The target is a nucleotidyl transferase of the AbiEii/AbiGii toxin family, from Ignavibacteria.

Target sequence: MEDLFSKFLELTKELKNQQVEYVLIGGMAINLHGFARNTEDIDLFVQPDELNIEKLRTALFNVFHDEQLEEITINELEKYSVIRYGSEFGFFIDLITRIGEKFNYEDLRWNEMKIDDCVIRVADVETLYKLKEKTYREIDAMDLRFLQMKMKNKND

Starting minibinder: NRKAMALQLLQMQLYFKGLAANNEPKTEEEKAAIKRFDELYKEYKKTGDEKVFEKIRKLFEKMQNR

Computed backbone of the complex, before any changes:
Amino acid sequence: MEDLFSKFLELTKELKNQQVEYVLIGGMAINLHGFARNTEDIDLFVQPDELNIEKLRTALFNVFHDEQLEEITINELEKYSVIRYGSEFGFFIDLITRIGEKFNYEDLRWNEMKIDDCVIRVADVETLYKLKEKTYREIDAMDLRFLQMKMKNKND
Amino acid sequence: NRKAMALQLLQMQLYFKGLAANNEPKTEEEKAAIKRFDELYKEYKKTGDEKVFEKIRKLFEKMQNR
Repeated sequence: MEDLFSKFLELTKELKNQQVEYVLIGGMAINLHGFARNTEDIDLFVQPDELNIEKLRTALFNVFHDEQLEEITINELEKYSVIRYGSEFGFFIDLITRIGEKFNYEDLRWNEMKIDDCVIRVADVETLYKLKEKTYREIDAMDLRFLQMKMKNKND
Repeated sequence: NRKAMALQLLQMQLYFKGLAANNEPKTEEEKAAIKRFDELYKEYKKTGDEKVFEKIRKLFEKMQNR
């Protein structure tokens, strides 16, 4: 079985190579900020314009070689604020263009994080807190507490 | 099962790699854990030994509980 971490890095490297406008959010972004939790999803908040979505399809196809990725179009992303692609490797990729009425791609703050030889756009802690707070579920309470504490430590 | 182990290993790698890449000051425990994880992960990739995987999992649990 292929190494899932290597596949994740391959995806992030290809997203950079194709110059895709994205921000990693969700559980994997929280893991990268130092909170240990289970996650099966790669949550990518993507800029919803036709050129960027074309680049995204190219990047995803170069990693996964799946013709179902052709179904990821600007029209589908405008119609559904989230589209899920289930990879044969066992993790899901969620493509997100908006959260609620007020969060668009331009509202996200992110930093580049270097992991091995890859550079990943990762939402910053304040952005992750705001996104989680807006969509809060009971199972997210520990994520919110972690993010809140991390923001306080940053201000110290 | 093997799928669950693969996903758990992914999340543990993201945690330790992110901790190492973070610009914030690290405690001595965190520095030691990053170094230990790198050693155990290298051994696990080389051997596939489930006992080594369990050592990684216990290291991760220690960091969760601090």

Every structure and outcome here comes from computation rather than measurement.

## Step 1: Reversing a charge

Is changing the binder's Glu24 to Lys a good idea or a bad idea for binding?

Prediction: Neither, really. Binding holds about steady, and the starting design remains the reference, the best so far and the one we mutate next.

Glu24 sits in a loop and forms a salt bridge with target Lys150. Lysine gives that up and only grazes target Lys154. The bridge seems to be worth little, as is common for charge pairs exposed to water.

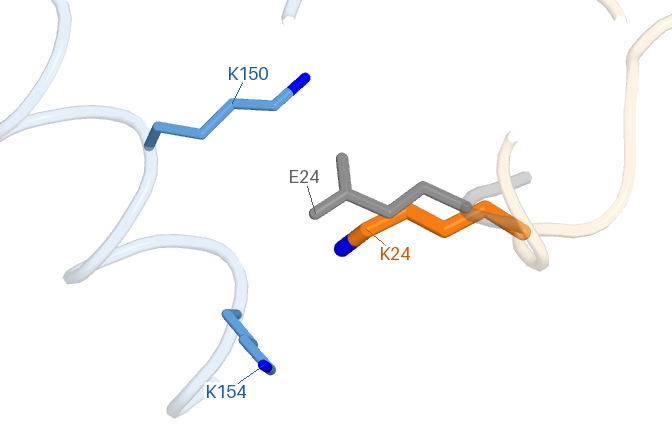
Glu24 to Lys near target Lys150 and Lys154, with the old side chain gray, the new one orange and target residues blue. These views use one predicted model apiece and draw its polar contacts as dashes; a bond that most other predictions lack is treated as absent in the text.

## Step 2: Two rings

Leu14 to His with Tyr15 to Phe: keep or toss?

Prediction: Toss; modelled binding is far worse.

Both sit in the binder's first helix and retain their partners: target Phe5, Phe8, Met28 and Leu32 for position 14, and target Gly34, Phe35 and Ala36 for position 15. Placing polar histidine among hydrophobic side chains is a plausible cost, though we cannot separate it from the loss of the tyrosine hydroxyl.

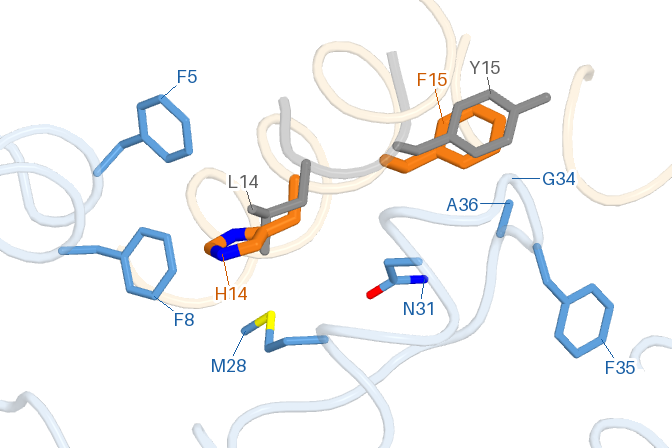
Leu14 to His and Tyr15 to Phe, with target Phe5, Phe8, Met28 and Phe35.

## Step 3: Across the helices

Do Gln13 to Tyr, Leu14 to Ile, Arg36 to Lys and Gln64 to Glu together favor or disfavor binding?

Prediction: They strongly disfavor it.

Ile14 keeps target Phe8 and Leu32 but loses Phe5 and Met28. Tyr13 adds a hydrogen bond to target Asp116, Glu64 still rests on target Ala36, and binder position 36 stays off the interface. Elsewhere, binder Lys17 loses target Phe5, and binder Tyr41 loses its hydrogen bond to target Asp3. Thinner hydrophobic packing may explain the drop, but no mutation is tested alone.

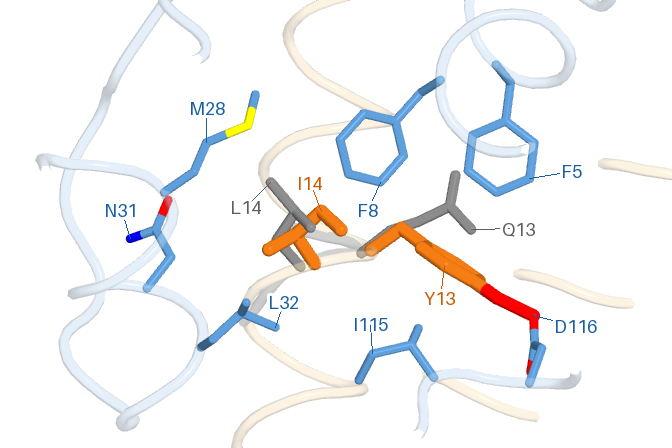
Leu14 to Ile and Gln13 to Tyr, with target Phe5, Phe8, Met28, Leu32 and Asp116.

## Step 4: Positions 11 and 45

With Gln11 to Ser and Lys45 to Leu, does the binder retain less affinity than the reference?

Prediction: No, it is expected to hold more, and it becomes the reference.

In the first helix, Gln11 hydrogen-bonds to target Asn38. The shorter serine still lies against Asn38 but bonds to the backbone of target Thr39. In the second helix, Lys45 only brushes target Asp3, and leucine makes no lasting contact. A better fit for serine against the target loop is a reasonable guess, although the mutations arrive together.

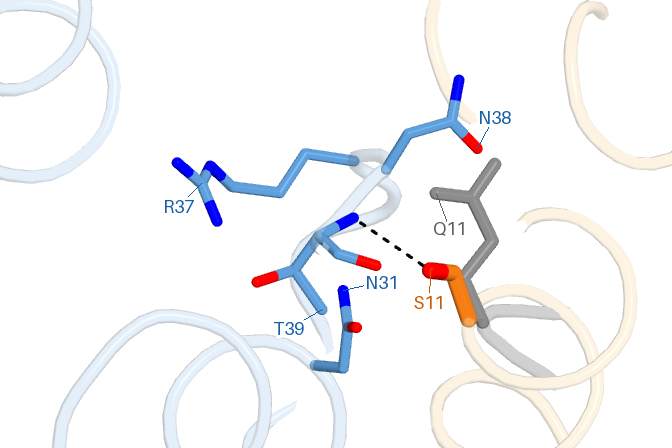
Gln11 to Ser, with target Asn31, Arg37, Asn38 and Thr39.

## Step 5: Position 22

Is this binder improved by Asn22 to Leu?

Prediction: It appears so. Computed binding improves, and this variant is the new reference.

Asn22, in the loop after the first helix, has no stable partner on the target. Leucine settles against target His33, while binder Leu7 loses touch with target Gly90. This lone mutation earns the credit, probably because its nonpolar side chain covers the histidine ring and extends the interface.

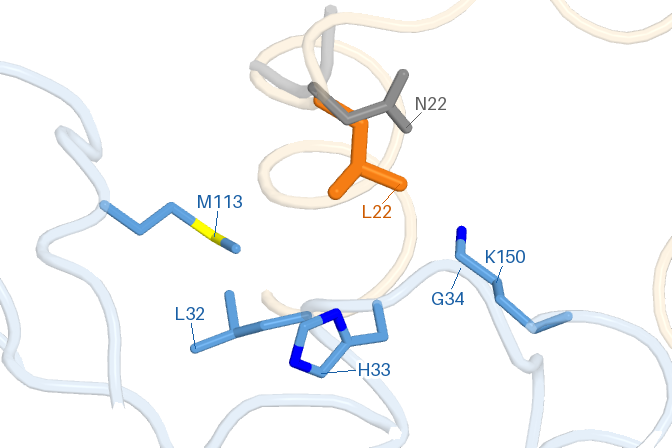
Asn22 to Leu, with target Leu32, His33 and Gly34.

## Step 6: Charges for leucines

Leu7 to Arg with Leu10 to Lys: good idea or bad idea?

Prediction: Bad idea; predicted binding drops.

Both leucines belong to the first helix. Arg7 keeps target Leu4 and Glu40 but loses Phe91. Lys10 keeps target Leu4 and exchanges Phe5 and Met28 for Phe91 and hydrogen bonds to Thr39. Those bonds presumably cannot repay the cost of bringing charges onto a largely oily surface.

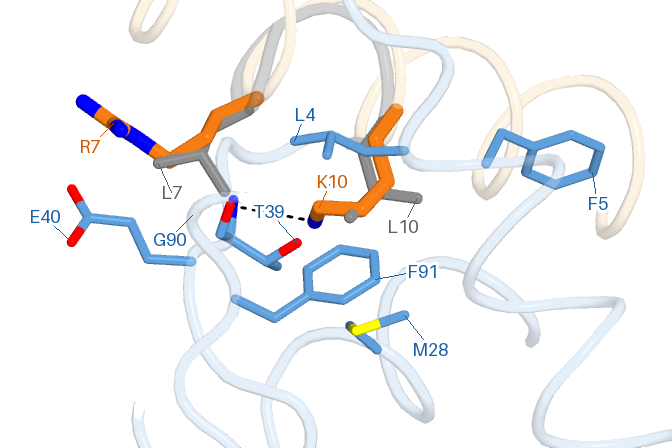
Leu7 to Arg and Leu10 to Lys, with target Leu4, Phe5, Thr39, Glu40 and Phe91.

## Step 7: One smaller, one larger

Should we keep or toss Leu10 to Val with Leu14 to Tyr?

Prediction: Toss; binding worsens in the model.

Val10 retains target Leu4, Phe5 and Met28 and adds Phe8. Tyr14 keeps leucine's hydrophobic partners but loses target Asn31. Nearby, binder Ser11 leaves target Asn38 and gains hydrogen bonds to Asn31 and the Arg37 backbone, while binder Leu7 loses target Glu40. The rearrangement suggests that the new shapes disturb the fit of the helix.

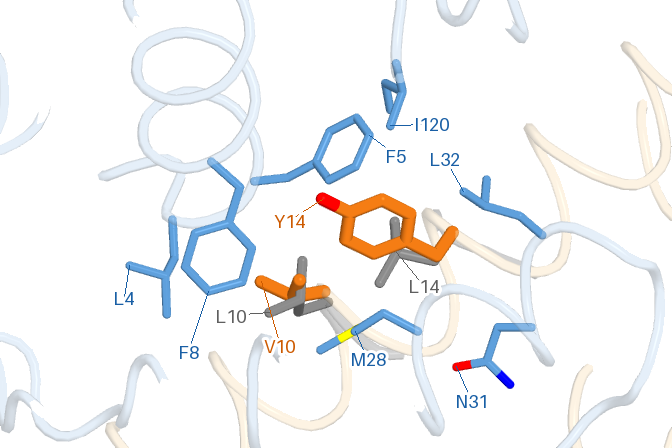
Leu10 to Val and Leu14 to Tyr, with target Leu4, Phe5, Phe8, Met28 and Asn31.

## Step 8: Positions 8 and 14

Does Gln8 to Arg with Leu14 to Trp favor or disfavor binding?

Prediction: It disfavors binding by a wide margin.

Gln8, in the first helix, hardly reaches target Asn38, and arginine finds no regular partner. Trp14 loses target Asn31 but extends to Leu24 and Ile120, while binder Ser11 and Leu7 again lose target Asn38 and Glu40, respectively. Touching more residues need not mean fitting better: the indole may be too bulky here.

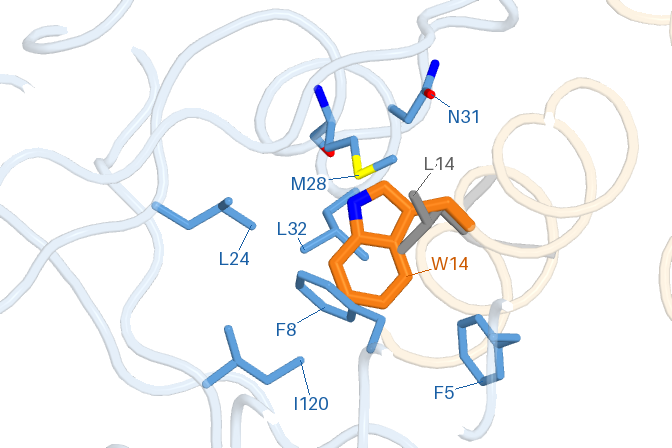
Leu14 to Trp, with target Phe5, Phe8, Leu24, Met28, Leu32 and Ile120.

## Step 9: A loop proline

Does the Pro25 to Glu variant retain less affinity than the reference?

Prediction: No, its computed affinity is about the same, and the reference stays.

Neither residue engages the target from this loop position, which probably explains why the added charge and backbone freedom matter so little.

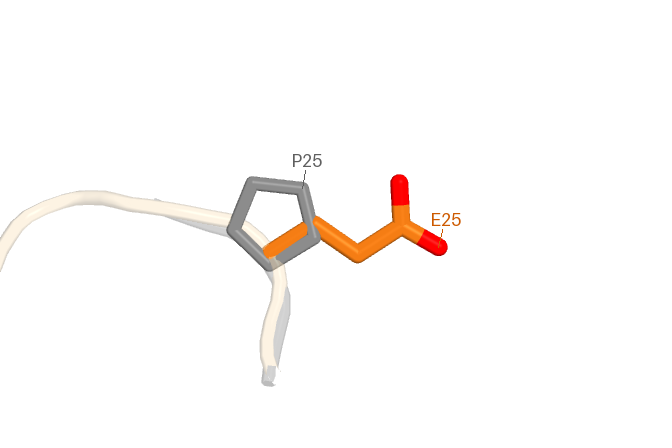
Pro25 to Glu, with no target residue close enough to draw.

## Step 10: Tyrosine alone

Is the binder improved by Leu14 to Tyr on its own?

Prediction: It appears not; modelled binding is much worse.

Tyrosine meets the same target residues as leucine: Phe5, Phe8, Met28, Asn31 and Leu32. Yet the contacts of binder Ser11 and Leu7 change just as in step 7. This time the loss belongs to position 14, where a large ring with a polar tip likely fits poorly. The milder drop in step 7 hints that Val10 leaves it some room.

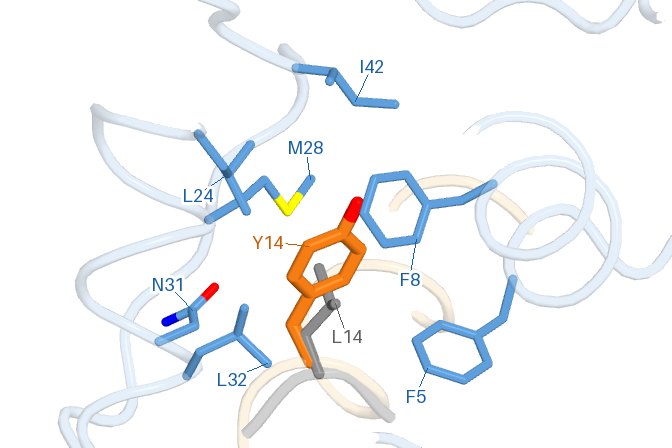
Leu14 to Tyr, with target Phe5, Phe8, Met28, Asn31 and Leu32.

## Step 11: The salt bridges

Are Lys17 to Pro and Glu24 to Asp, taken together, a good idea or a bad one?

Prediction: A bad one; expected binding falls steeply.

In the reference, Lys17 lies against target Phe5 and Ile115 and pairs with Asp116, while binder Glu24 pairs with target Lys150. The variant cannot be placed reliably on the target, so we have no new contacts to read. Proline, which lacks the backbone hydrogen a helix needs, is the likelier culprit, especially as position 24 tolerates lysine.

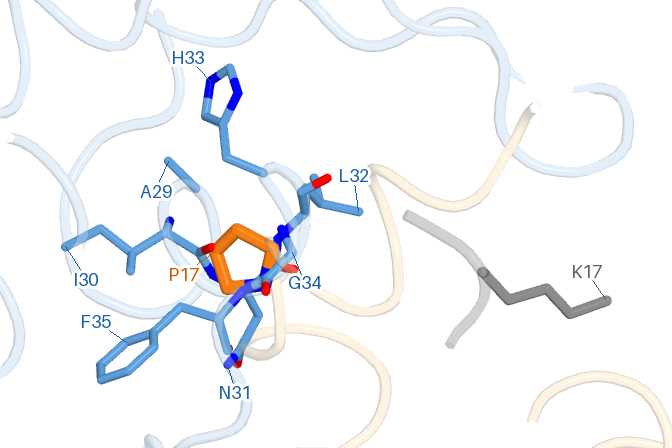
Lys17 to Pro, with the variant laid onto the reference's pose and target residues Ala29 through Phe35 drawn.

## Step 12: Position 64

Gln64 to Met: keep or toss, as far as binding goes?

Prediction: Either. Computed binding is essentially unaffected, and the reference keeps glutamine.

From the third helix, Gln64 touches target Ala36 and hydrogen-bonds to its backbone. Methionine loses the bond but lies against both target Ala36 and Arg37, apparently an even trade.

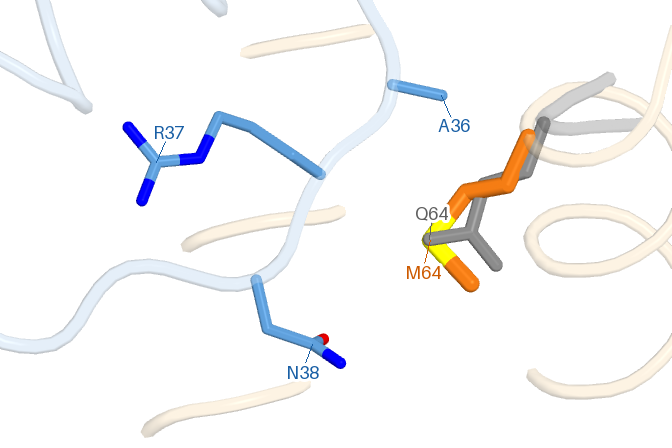
Gln64 to Met, with target Ala36, Arg37 and Asn38.

## Step 13: Positions 11 and 17

Would you say Ser11 to Leu with Lys17 to Gln favors or disfavors binding?

Prediction: It disfavors binding.

Leu11 cannot make serine's hydrogen bond to target Thr39, and it meets Ala36 and Arg37 instead of Asn38. Binder Tyr15 loses target Phe35 and Ala36, and binder Leu7 loses target Phe91. Gln17 keeps target Phe5 and Ile115 but forfeits the salt bridge to Asp116. Either lost polar link could matter, as could crowding by leucine.

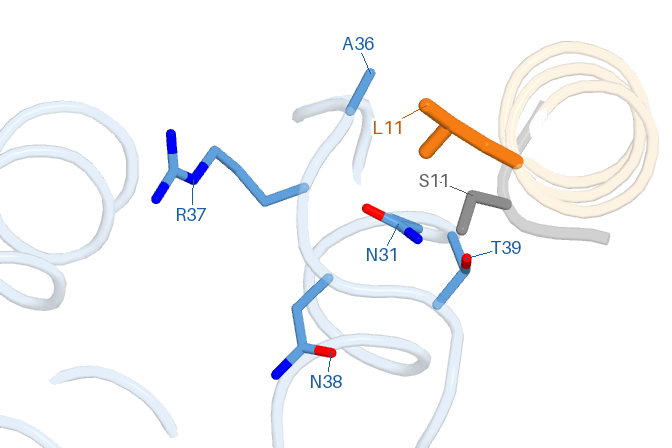
Ser11 to Leu, with target Ala36, Arg37, Asn38 and Thr39.

## Step 14: Scattered positions

Does a variant with Ala21 to Asn, Arg36 to Lys, Leu45 to Lys and Ile56 to Leu retain less affinity than the reference?

Prediction: No, it is predicted to hold more. All four mutations pass into the reference.

At the end of the first helix, Ala21 only skims target Met113, Lys114 and Ile115, whereas the longer asparagine rests against Ile115. Binder positions 36 and 45 in the second helix and 56 in the third make no sustained target contact. Asn21 offers the visible explanation, but the others could act through the binder's fold.

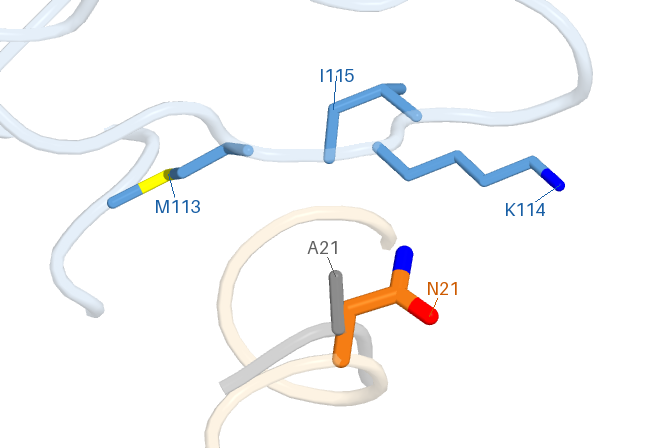
Ala21 to Asn, with target Met113, Lys114 and Ile115.

## Step 15: Position 13

Does Gln13 to Met improve this binder?

Prediction: It appears not; modelled binding hardly changes, so glutamine stays.

Both side chains lean on target Phe5 from the first helix. Glutamine's carbon stem may already supply what this contact needs.

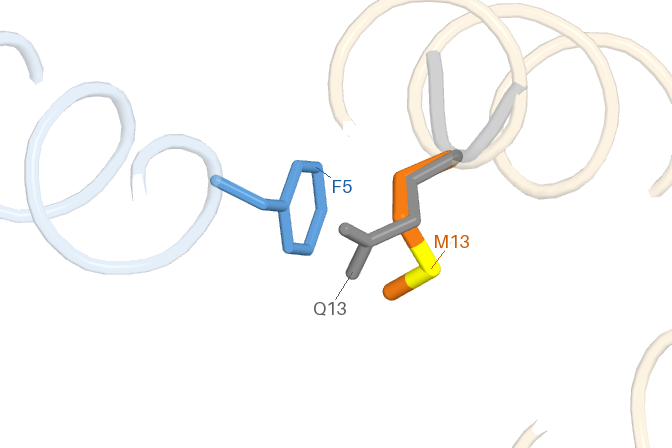
Gln13 to Met beside target Phe5.

## Step 16: The leucine stripe

Good idea or bad idea: Leu7 to Ser, Leu10 to Phe, Leu14 to Ile and Asn23 to Pro?

Prediction: Bad idea; computed affinity drops.

Leu7 covers target Leu4, Glu40 and Phe91, whereas serine scarcely reaches the target, and binder Ala6 also loses target Leu4. Phe10 adds target Phe8 and Phe91, Ile14 keeps all of leucine's partners this time, and binder loop position 23 stays out of contact. Lost packing at position 7 may outweigh any gain, though the blame cannot be divided.

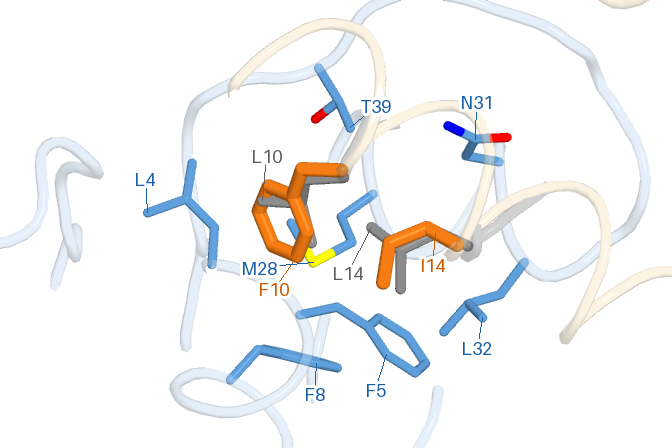
Leu10 to Phe and Leu14 to Ile, with target Leu4, Phe5, Phe8, Met28 and Leu32.

## Step 17: First helix and loop

Do we keep or toss Gln8 to Ala, Gln13 to Pro, Lys17 to Arg and Leu22 to Ile?

Prediction: Toss; predicted binding is far weaker.

The binder shifts on the target. Pro13 still touches target Phe5, and Arg17 preserves the salt bridge to target Asp116, but Ile22 loses target His33, and Ala8 gives up a faint contact with target Asn38. Binder Leu7, Ser11 and Leu14 lose target Leu4, Asn38 and Asn31, respectively. A helix distorted by proline could explain such widespread losses, though the other mutations may contribute.

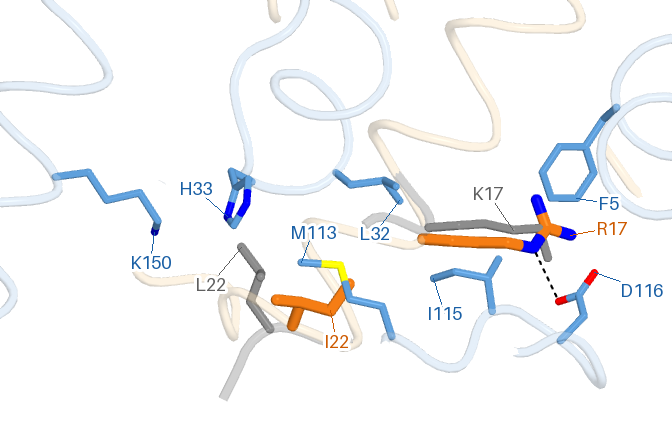
Lys17 to Arg and Leu22 to Ile, with target Phe5, His33, Ile115 and Asp116.

## What does this target want?

The best design is the reference from step 14, predicted to bind far better than the start. It carries Gln11 to Ser, Ala21 to Asn, Asn22 to Leu, Arg36 to Lys and Ile56 to Leu, with position 45 back to lysine.

Final sequence: NRKAMALQLLSMQLYFKGLANLNEPKTEEEKAAIKKFDELYKEYKKTGDEKVFEKLRKLFEKMQNR

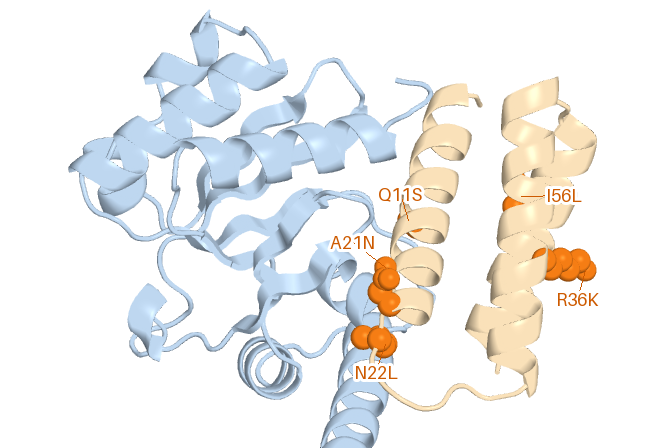
The final complex, with the target pale blue, the binder pale orange and side chains that differ from the start as orange spheres.

The predictions favor an unbroken first helix that lays Leu7, Leu10 and Leu14 across the target's hydrophobic patch of Leu4, Phe5, Phe8, Met28, Leu32 and Phe91. The evidence is strongest for binder Leu14: every variant replacing it fares worse, though only tyrosine is tested alone.

Around that core, the favored binder has a small hydrogen-bonding Ser11 at the backbone of target Thr39, an aromatic Tyr15 over target Gly34 to Ala36, and a positive Lys17 opposite target Asp116. Nonpolar Leu22 against target His33 is the one gain traced to a single mutation, and Asn21 against target Ile115 may help. Binder Phe60 adds contact with target Ala36 and Arg37 but is untested, while binder positions 13, 24, 25 and 64 tolerate the single mutations tried.

The predictions argue against charged or polar residues in the leucine stripe, large rings at position 14 and proline within the first helix, even when a variant gains contacts.